Reading an antibody interface with a UPF0342 protein

A phenylalanine on a target helix marks this site, with isoleucine and tyrosine side chains from the antibody gathered around it. The target is the UPF0342 protein SAMN02745134_01319 from Clostridiaceae, and the binder is an antibody Fv. All the structures and binding outcomes here are computed, and none is measured.

Target sequence: MDNVYDKAHELAKVLKSYPEVSEYREASEKIKNNADAQKIIEDFRKIQFEAYNEQMEKKQLSEDTKKKFENISNIISMNQDVAQFLTAEQKFSIIWQDIIKILTDSIGLDLNFGMK

Starting design: VH: QITLKESGPTLVKPTQTLTLTCTVSGFSSIYDLDHWIRQPPGKALEWLGVIQDDIMEKYNAAFMSRLTITKDNSKNQVVLTMNNMDPVDTATYYCARSMWALSPLLYWGQGTLVTVSS VL: DIQMTQSPSSLSASVGDRVTITCKASQDINNFLAWYQQKPGKAPKLLIYDASSRETGVPDRFSGSGYGTDFTFTISSLQPEDIATYFCQQTNSYPYTFGQGTKLEIK

This is the structural model for those sequences.
Amino acid sequence: MDNVYDKAHELAKVLKSYPEVSEYREASEKIKNNADAQKIIEDFRKIQFEAYNEQMEKKQLSEDTKKKFENISNIISMNQDVAQFLTAEQKFSIIWQDIIKILTDSIGLDLNFGMK
Amino acid sequence: QITLKESGPTLVKPTQTLTLTCTVSGFSSIYDLDHWIRQPPGKALEWLGVIQDDIMEKYNAAFMSRLTITKDNSKNQVVLTMNNMDPVDTATYYCARSMWALSPLLYWGQGTLVTVSS
Amino acid sequence: DIQMTQSPSSLSASVGDRVTITCKASQDINNFLAWYQQKPGKAPKLLIYDASSRETGVPDRFSGSGYGTDFTFTISSLQPEDIATYFCQQTNSYPYTFGQGTKLEIK
């Protein structure tokens, strides 16, 4: 008898060996003990969060936030391990959003939970 | 998966304005960089410019006097406008996406032929 | 602007051969170089980034090396499906600039 948790485990098994997941795991290990890389990533996360809040409140980015993005993008481009990690993360995010969309479209529910 | 598709193909007359639309399907973020590149028949690719949401734009100096790139996030569309077209502007035009400033062009549209002739 | 000079402009080789294509930049671009494959009538496909890193799903017969101004792209054992034009691109600075391409034919 099939149940939803058996199917979730089957999906997880496929994802575990998926190329984008393996690439993300590998890139994560390269930066795991690199304090400089982690600091760049932390700074990027702060700018991402600031941008998200500005979009929610003002529906556009401030000039200060735009300058922060330009600066951090240049720093990221000069650090190969950080750039590789963030690229791998975005590639995985694409797959994750595709899976979520398959699930939500199939269920027929609007799962925005009060988000924009 | 992410897909990019250019409008067209397009025939324009000399001096007219070209407008091309790139429609992006799939996941997108405000960090995505969308580029326009062209390839004249039998010649190397030429980078025209890039836009990153409302954050930044950069243009190839050789074209910047007549070139505008805009983005409509509500329609997931990136629009190229190029004024004063000339027969030498005949090329296949591509939209492409990169993940970071100064990173490789990871996703490409199929390209669209633009012919400029009388 | 950074000029990218690619050689040879065309190349004919047999299945199983080792193929080498070179790309020279007019100034130091560190390792910020990509290699693309473009089949007739198709959009370019990224094969190599950062001079030597293979993109996801690219067969390991494709490789790249180099730093500074001199870069090399290698196909270790040529396959029939590798018929294409190959070109380099620098990502060191805008405007992005491209090599003129190497048309690869199989004998």
């Amino acid at each position: 008898m099939d149940n939803v948790y058996d199917k979730a485990h089957e999906l997880a098994k496929v994802l575990k060996s998926y190329p984008e997941v393996s690439e993300y795991r590998e890139a994560s290990e390269k930066i795991k003990n690199n304090a400089d890389a982690q600091k760049i990533i932390e700074d990027f996360r702060k700018i991402q969060f600031e941008a998200y809040n500005e979009q929610m409140e003002k529906k556009q980015l401030s000039e200060d936030t735009k300058k922060k993005f330009e600066n951090i993008s240049n720093i990221i481009s000069m650090n190969q391990d950080v750039a590789q990690f963030l690229t791998a993360e975005q590639k995985f995010s694409i797959i994750w959003q595709d899976i979520i969309k398959i699930l939500t479209d199939s269920i027929g529910l609007d799962l925005n939970f009060g988000m924009k | 998966q992410i897909t990019l598709k250019e409008s067209g193909p397009t025939l324009v007359k000399p001096t007219q304005t070209l407008t091309l639309t790139c429609t992006v399907s799939g996941f997108s973020s405000i960090y995505d960089l969308d580029h326009w590149i062209r390839q004249p028949p039998g010649k190397a690719l030429e980078w025209l410019g890039v836009i990153q949401d409302d954050i930044m734009e950069k243009y190839n100096a050789a074209f910047m006097s007549r070139l505008t790139i805009t983005k409509d996030n509500s329609k997931n569309q990136v629009v190229l406008t190029m004024n004063n077209m000339d027969p030498v502007d005949t090329a296949t035009y591509y939209c492409a996406r990169s993940m970071w400033a100064l990173s490789p062009l990871l996703y490409w549209g199929q390209g669209t032929l633009v012919t400029v002739s009388s | 602007d950074i000029q990218m000079t690619q050689s040879p402009s065309s190349l004919s080789a047999s299945v199983g051969d080792r193929v080498t294509i070179t790309c020279k930049a007019s100034q130091d671009i560190n390792n910020f170089l990509a290699w693309y494959q473009q089949k007739p009538g198709k959009a370019p496909k990224l094969l190599i980034y950062d001079a030597s890193s293979r993109e996801t799903g690219v067969p390991d017969r494709f490789s790249g090396s180099g730093y500074g101004t001199d870069f090399t792209f290698t196909i270790s054992s040529l396959q029939p499906e590798d018929i294409a034009t190959y070109f380099c691109q620098q990502t060191n600075s805008y405007p992005y600039t491209f090599g003129q391409g190497t048309k690869l034919e199989i004998k």

Residues are numbered sequentially along each chain, not by an antibody scheme. Each mutant is made from, and compared with, the best design so far, called the working design.

Does the heavy-chain Y31N mutant gain or lose affinity for the target?

Result: It gains predicted affinity and becomes the working design. The tyrosine, in CDR-H1, lies against target Phe44, Gln48 and Phe69 and hydrogen-bonds to Gln48. Asparagine keeps only the Phe44 contact, while heavy-chain Asp54 now reaches target Leu61. Lost contacts hardly explain a gain, but a smaller side chain may let the neighbouring loop settle closer.

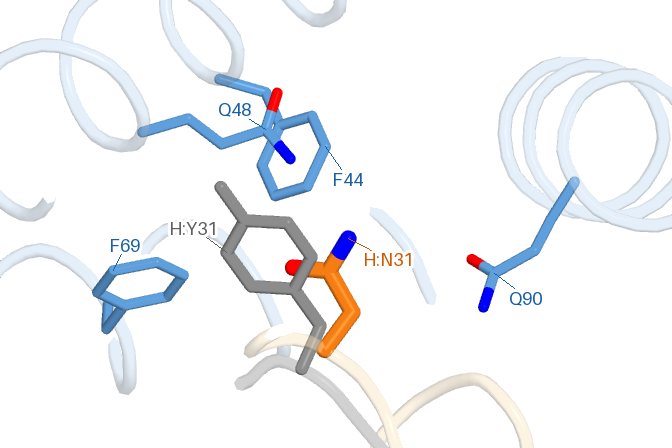
Heavy-chain Y31N, with the old side chain in gray, the new one in orange, and target Phe44, Gln48, Phe69 and Gln90 in blue. Each close-up shows one of several predicted models, with close polar atoms joined by dashes; the description keeps to bonds found in a majority of the models.

Is the heavy-chain A101L mutant worse at binding than the working design?

Result: No, the two are predicted to be comparable, and alanine stays. This CDR-H3 alanine only grazes target Ser73 and Ser77, whereas leucine rests against Ser73 and Asn74. Those polar residues probably offer little reward for extra hydrocarbon.

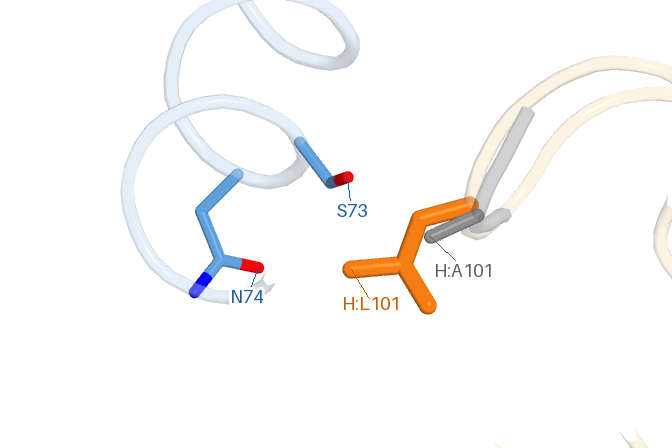
Heavy-chain A101L beside target Ser73 and Asn74.

How is binding affected by heavy-chain W100D?

Result: Negatively, with a large predicted loss, so the change is dropped. The CDR-H3 tryptophan lies against target Phe44, Ile76 and Leu86 and hydrogen-bonds to Thr87. The mutant cannot be placed reliably on the target, so its contacts are unknown. A likely cause is the cost of burying a negative charge in a mostly nonpolar patch.

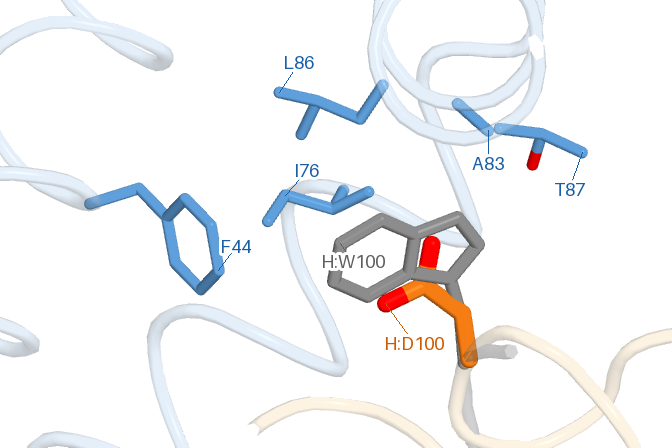
Heavy-chain W100D laid onto the earlier design's pose, with target Phe44, Ile76, Ala83, Leu86 and Thr87.

Does heavy-chain I30T hurt or help binding?

Result: It hurts predicted binding, and isoleucine stays. Isoleucine in CDR-H1 presses against target Phe69, while threonine only brushes that ring and Gln55. The aromatic surface seems to need a larger, nonpolar partner here.

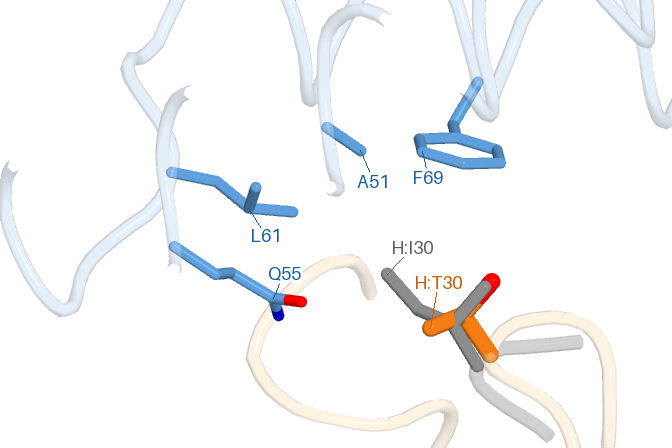
Heavy-chain I30T near target Ala51, Gln55, Leu61 and Phe69.

Might light-chain T56H make this a weaker binder?

Result: Yes, it is predicted to be weaker, and threonine stays. The CDR-L2 threonine hydrogen-bonds to target Glu23 and Lys91, and histidine trades those bonds for contact with Pro19. Elsewhere, heavy-chain Asp54 leaves target Leu61 and forms a salt bridge with Lys66. The ring probably cannot reproduce the short hydroxyl's bonding geometry.

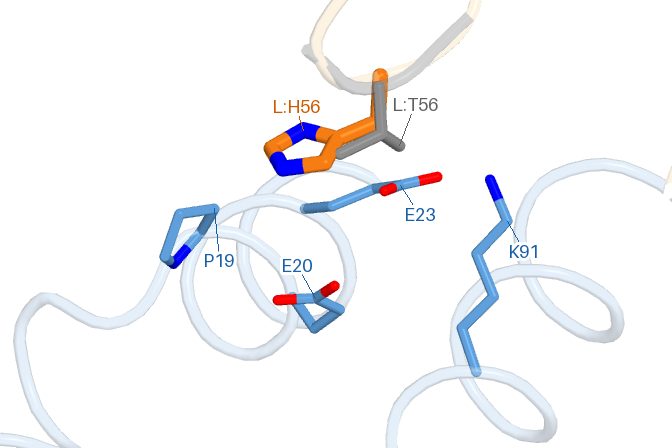
Light-chain T56H with target Pro19, Glu20, Glu23 and Lys91.

Does the heavy-chain M99F mutant gain or lose affinity?

Result: It gains modelled affinity, and the change joins Y31N in the working design. Both side chains, in CDR-H3, lie against target Gln90. The backbone of heavy-chain Ala101 gains a hydrogen bond to target Ser73, while heavy-chain Asp32 loses its bond to target Gln90. A rigid, flat ring may cover the glutamine better than flexible methionine does.

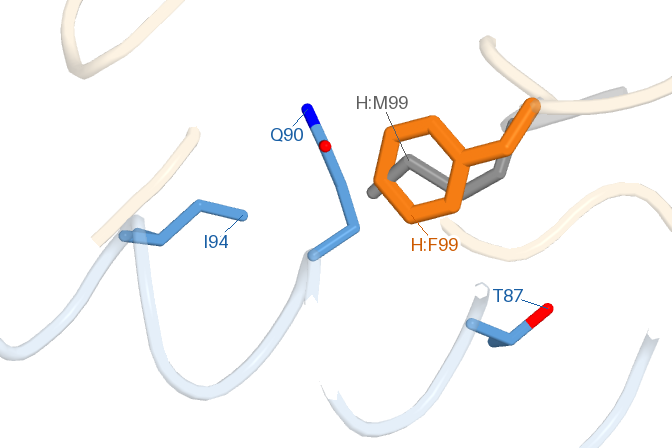
Heavy-chain M99F with target Thr87, Gln90 and Ile94.

Is the heavy-chain F27L mutant worse at binding?

Result: No, its computed binding is comparable, and phenylalanine stays. Either residue in CDR-H1 covers target Ser93, Ile94 and Gln97, which suggests that a ring is optional. Light-chain Thr56 gains contact with target Glu20, and heavy-chain Ser29 loses its hydrogen bond to target Gln90.

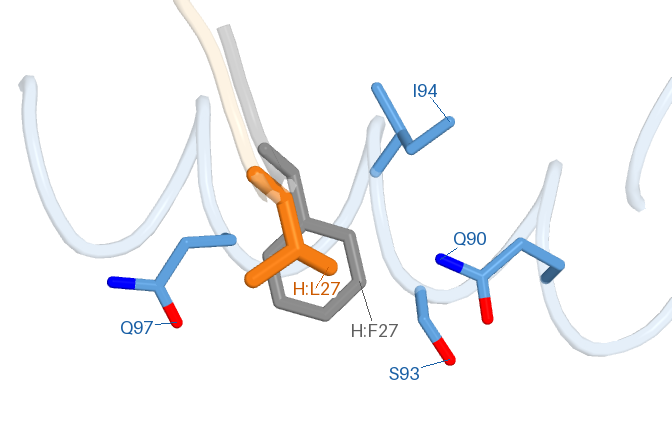
Heavy-chain F27L with target Gln90, Ser93, Ile94 and Gln97.

How does heavy-chain D54L affect binding?

Result: Negatively, by prediction, so aspartate stays. The CDR-H2 aspartate touches target Lys66 and hydrogen-bonds to it through the backbone, whereas leucine lies against Gln55 and Leu61. Light-chain Thr56 picks up target Glu20, but heavy-chain Trp100 loses target Ala83, and heavy-chain Ala101 loses its bond to target Ser73. An acidic residue probably suits the nearby lysine better.

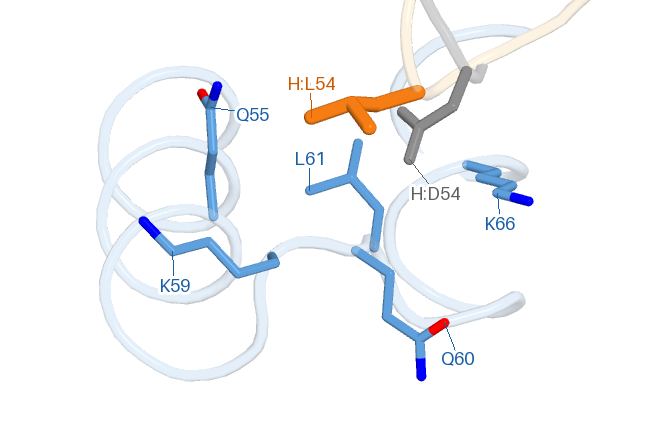
Heavy-chain D54L among target Gln55, Lys59, Gln60, Leu61 and Lys66.

Does light-chain Y49F hurt or help?

Result: Neither, as modelled, and tyrosine stays. Removing the hydroxyl from this framework residue removes its hydrogen bond to target Gln84 and leaves only a glancing contact. Light-chain Thr56 again picks up target Glu20. The lost bond appears to be worth little, perhaps because water can replace it.

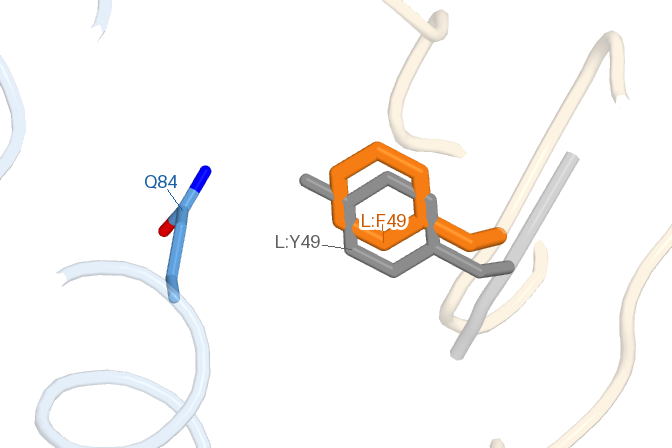
Light-chain Y49F beside target Gln84.

Would heavy-chain W100N make this a weaker binder?

Result: No, it is in fact predicted to be stronger, and the change enters the working design. Asparagine gives up tryptophan's packing against target Phe44, Ile76, Ala83 and Leu86, but still hydrogen-bonds to Thr87 and adds a bond to the Ala83 backbone. Heavy-chain Phe99 and Leu102 now reach target Ile94 and Ser77 respectively, although heavy-chain Ala101 loses its bond to target Ser73. Less bulk may let CDR-H3 seat better. Since aspartate is nearly the same shape, its earlier loss probably reflects its charge and its inability to donate a side-chain hydrogen bond.

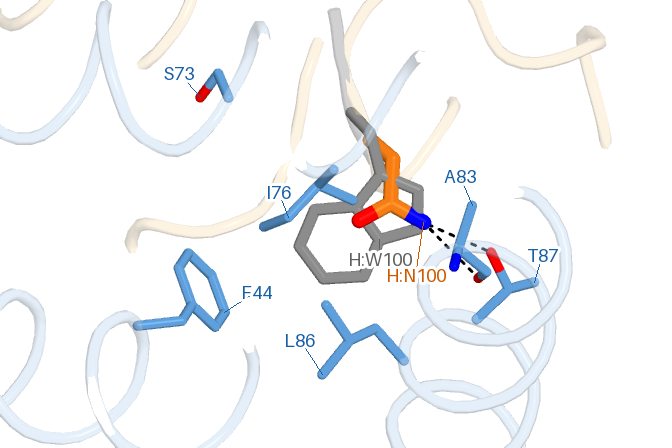
Heavy-chain W100N with target Phe44, Ser73, Ile76, Ala83, Leu86 and Thr87.

With asparagine now next door, does the heavy-chain A101L mutant gain or lose affinity?

Result: Neither; predicted affinity is conserved, and alanine stays. Leucine again replaces faint contact with target Ser73 and Ser77 by firmer contact with Ser73 and Asn74, while heavy-chain Asp54 gains packing against target Lys66. Covering this polar surface still seems to bring no benefit.

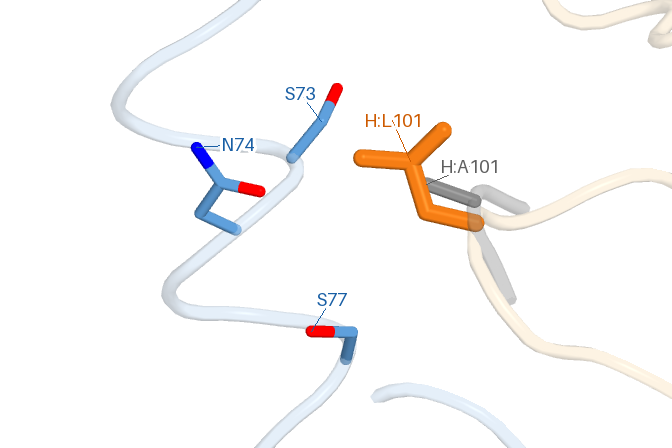
Heavy-chain A101L with target Ser73, Asn74 and Ser77.

Is the light-chain D50Q mutant worse at binding?

Result: Yes, it is predicted to be worse, and aspartate stays. The CDR-L2 aspartate hydrogen-bonds to target Gln80 and Gln84, while glutamine only rests against Gln80. Heavy-chain Asp32 gains a bond to target Gln90 and heavy-chain Leu106 meets target Lys91, but these do not make up the loss. The short carboxylate seems better placed to accept bonds from the target's amides.

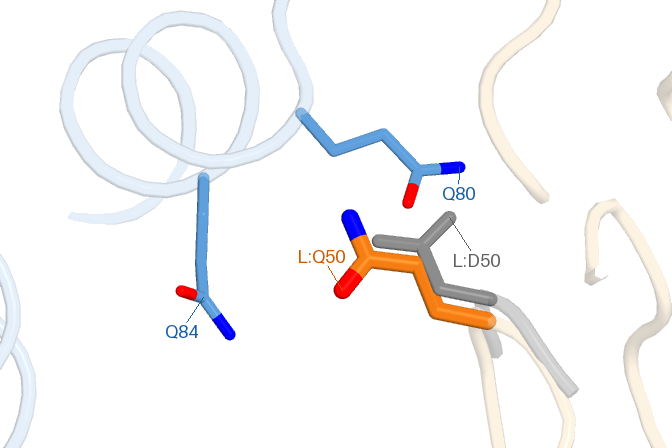
Light-chain D50Q with target Gln80 and Gln84.

How is binding affected by heavy-chain N100V?

Result: Hardly at all in the prediction, so asparagine stays. Valine gives up the hydrogen bonds to target Ala83 and Thr87 and simply nestles against Ala83. This suggests that being compact and uncharged matters more here than those particular bonds.

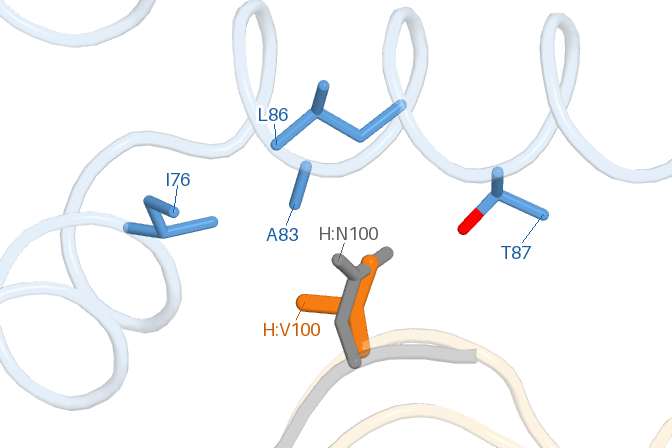
Heavy-chain N100V with target Ile76, Ala83, Leu86 and Thr87.

Does heavy-chain F27L hurt or help the present working design?

Result: Neither; expected binding is about the same, and phenylalanine stays. Leucine again keeps the contacts with target Ser93, Ile94 and Gln97. Heavy-chain Ser29 again loses its bond to target Gln90, at no evident cost.

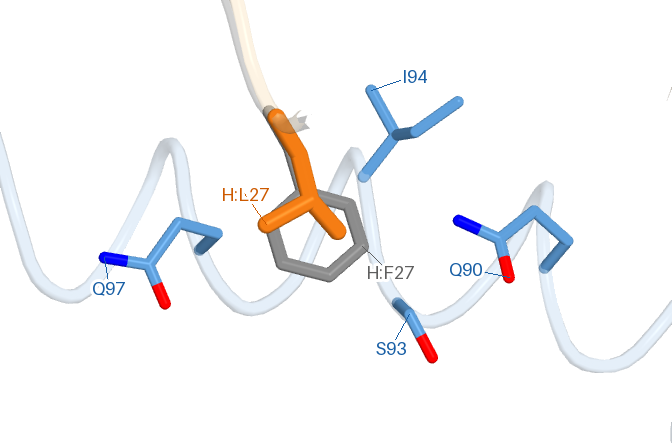
Heavy-chain F27L beside target Gln90, Ser93, Ile94 and Gln97.

The best design of the series carries heavy-chain Y31N+M99F+W100N. It is predicted to bind far better than the start, and its interface is modelled with confidence.

Final design: VH: QITLKESGPTLVKPTQTLTLTCTVSGFSSINDLDHWIRQPPGKALEWLGVIQDDIMEKYNAAFMSRLTITKDNSKNQVVLTMNNMDPVDTATYYCARSFNALSPLLYWGQGTLVTVSS VL: DIQMTQSPSSLSASVGDRVTITCKASQDINNFLAWYQQKPGKAPKLLIYDASSRETGVPDRFSGSGYGTDFTFTISSLQPEDIATYFCQQTNSYPYTFGQGTKLEIK

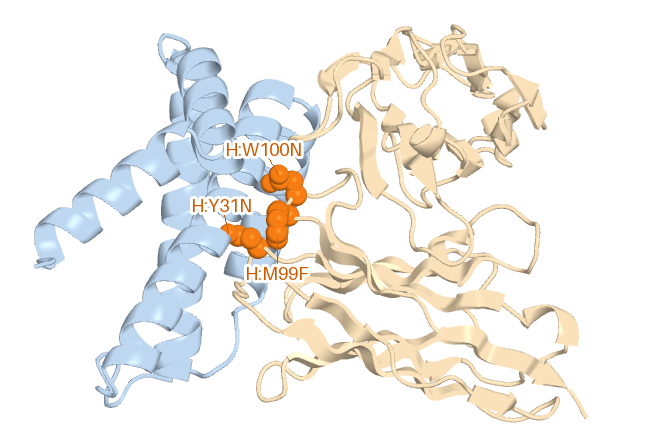
The whole final complex, with the target in pale blue, the binder in pale orange and the side chains that differ from the start as orange spheres.

For this target, the predictions favor nonpolar packing in specific places. Heavy-chain Ile30 covers target Phe69, and heavy-chain Phe99 covers target Gln90 and Ile94. Either phenylalanine or leucine serves at heavy-chain position 27.

They also favor compact, neutral residues over large rings at heavy-chain positions 31 and 100. In the final complex, heavy-chain Asn31 hydrogen-bonds to target Gln48 and Gln90, and asparagine or valine suits heavy-chain position 100 beside target Ala83. Short polar side chains are preferred where heavy-chain Asp54 meets target Lys66, light-chain Asp50 meets target Gln80 and Gln84, and light-chain Thr56 meets target Glu23.

Above all, the predictions argue against a negative charge at heavy-chain position 100. They also disfavor a smaller, polar residue at heavy-chain position 30 and bulkier replacements for those short polar side chains. Extra hydrocarbon at heavy-chain position 101 adds contact without adding predicted affinity.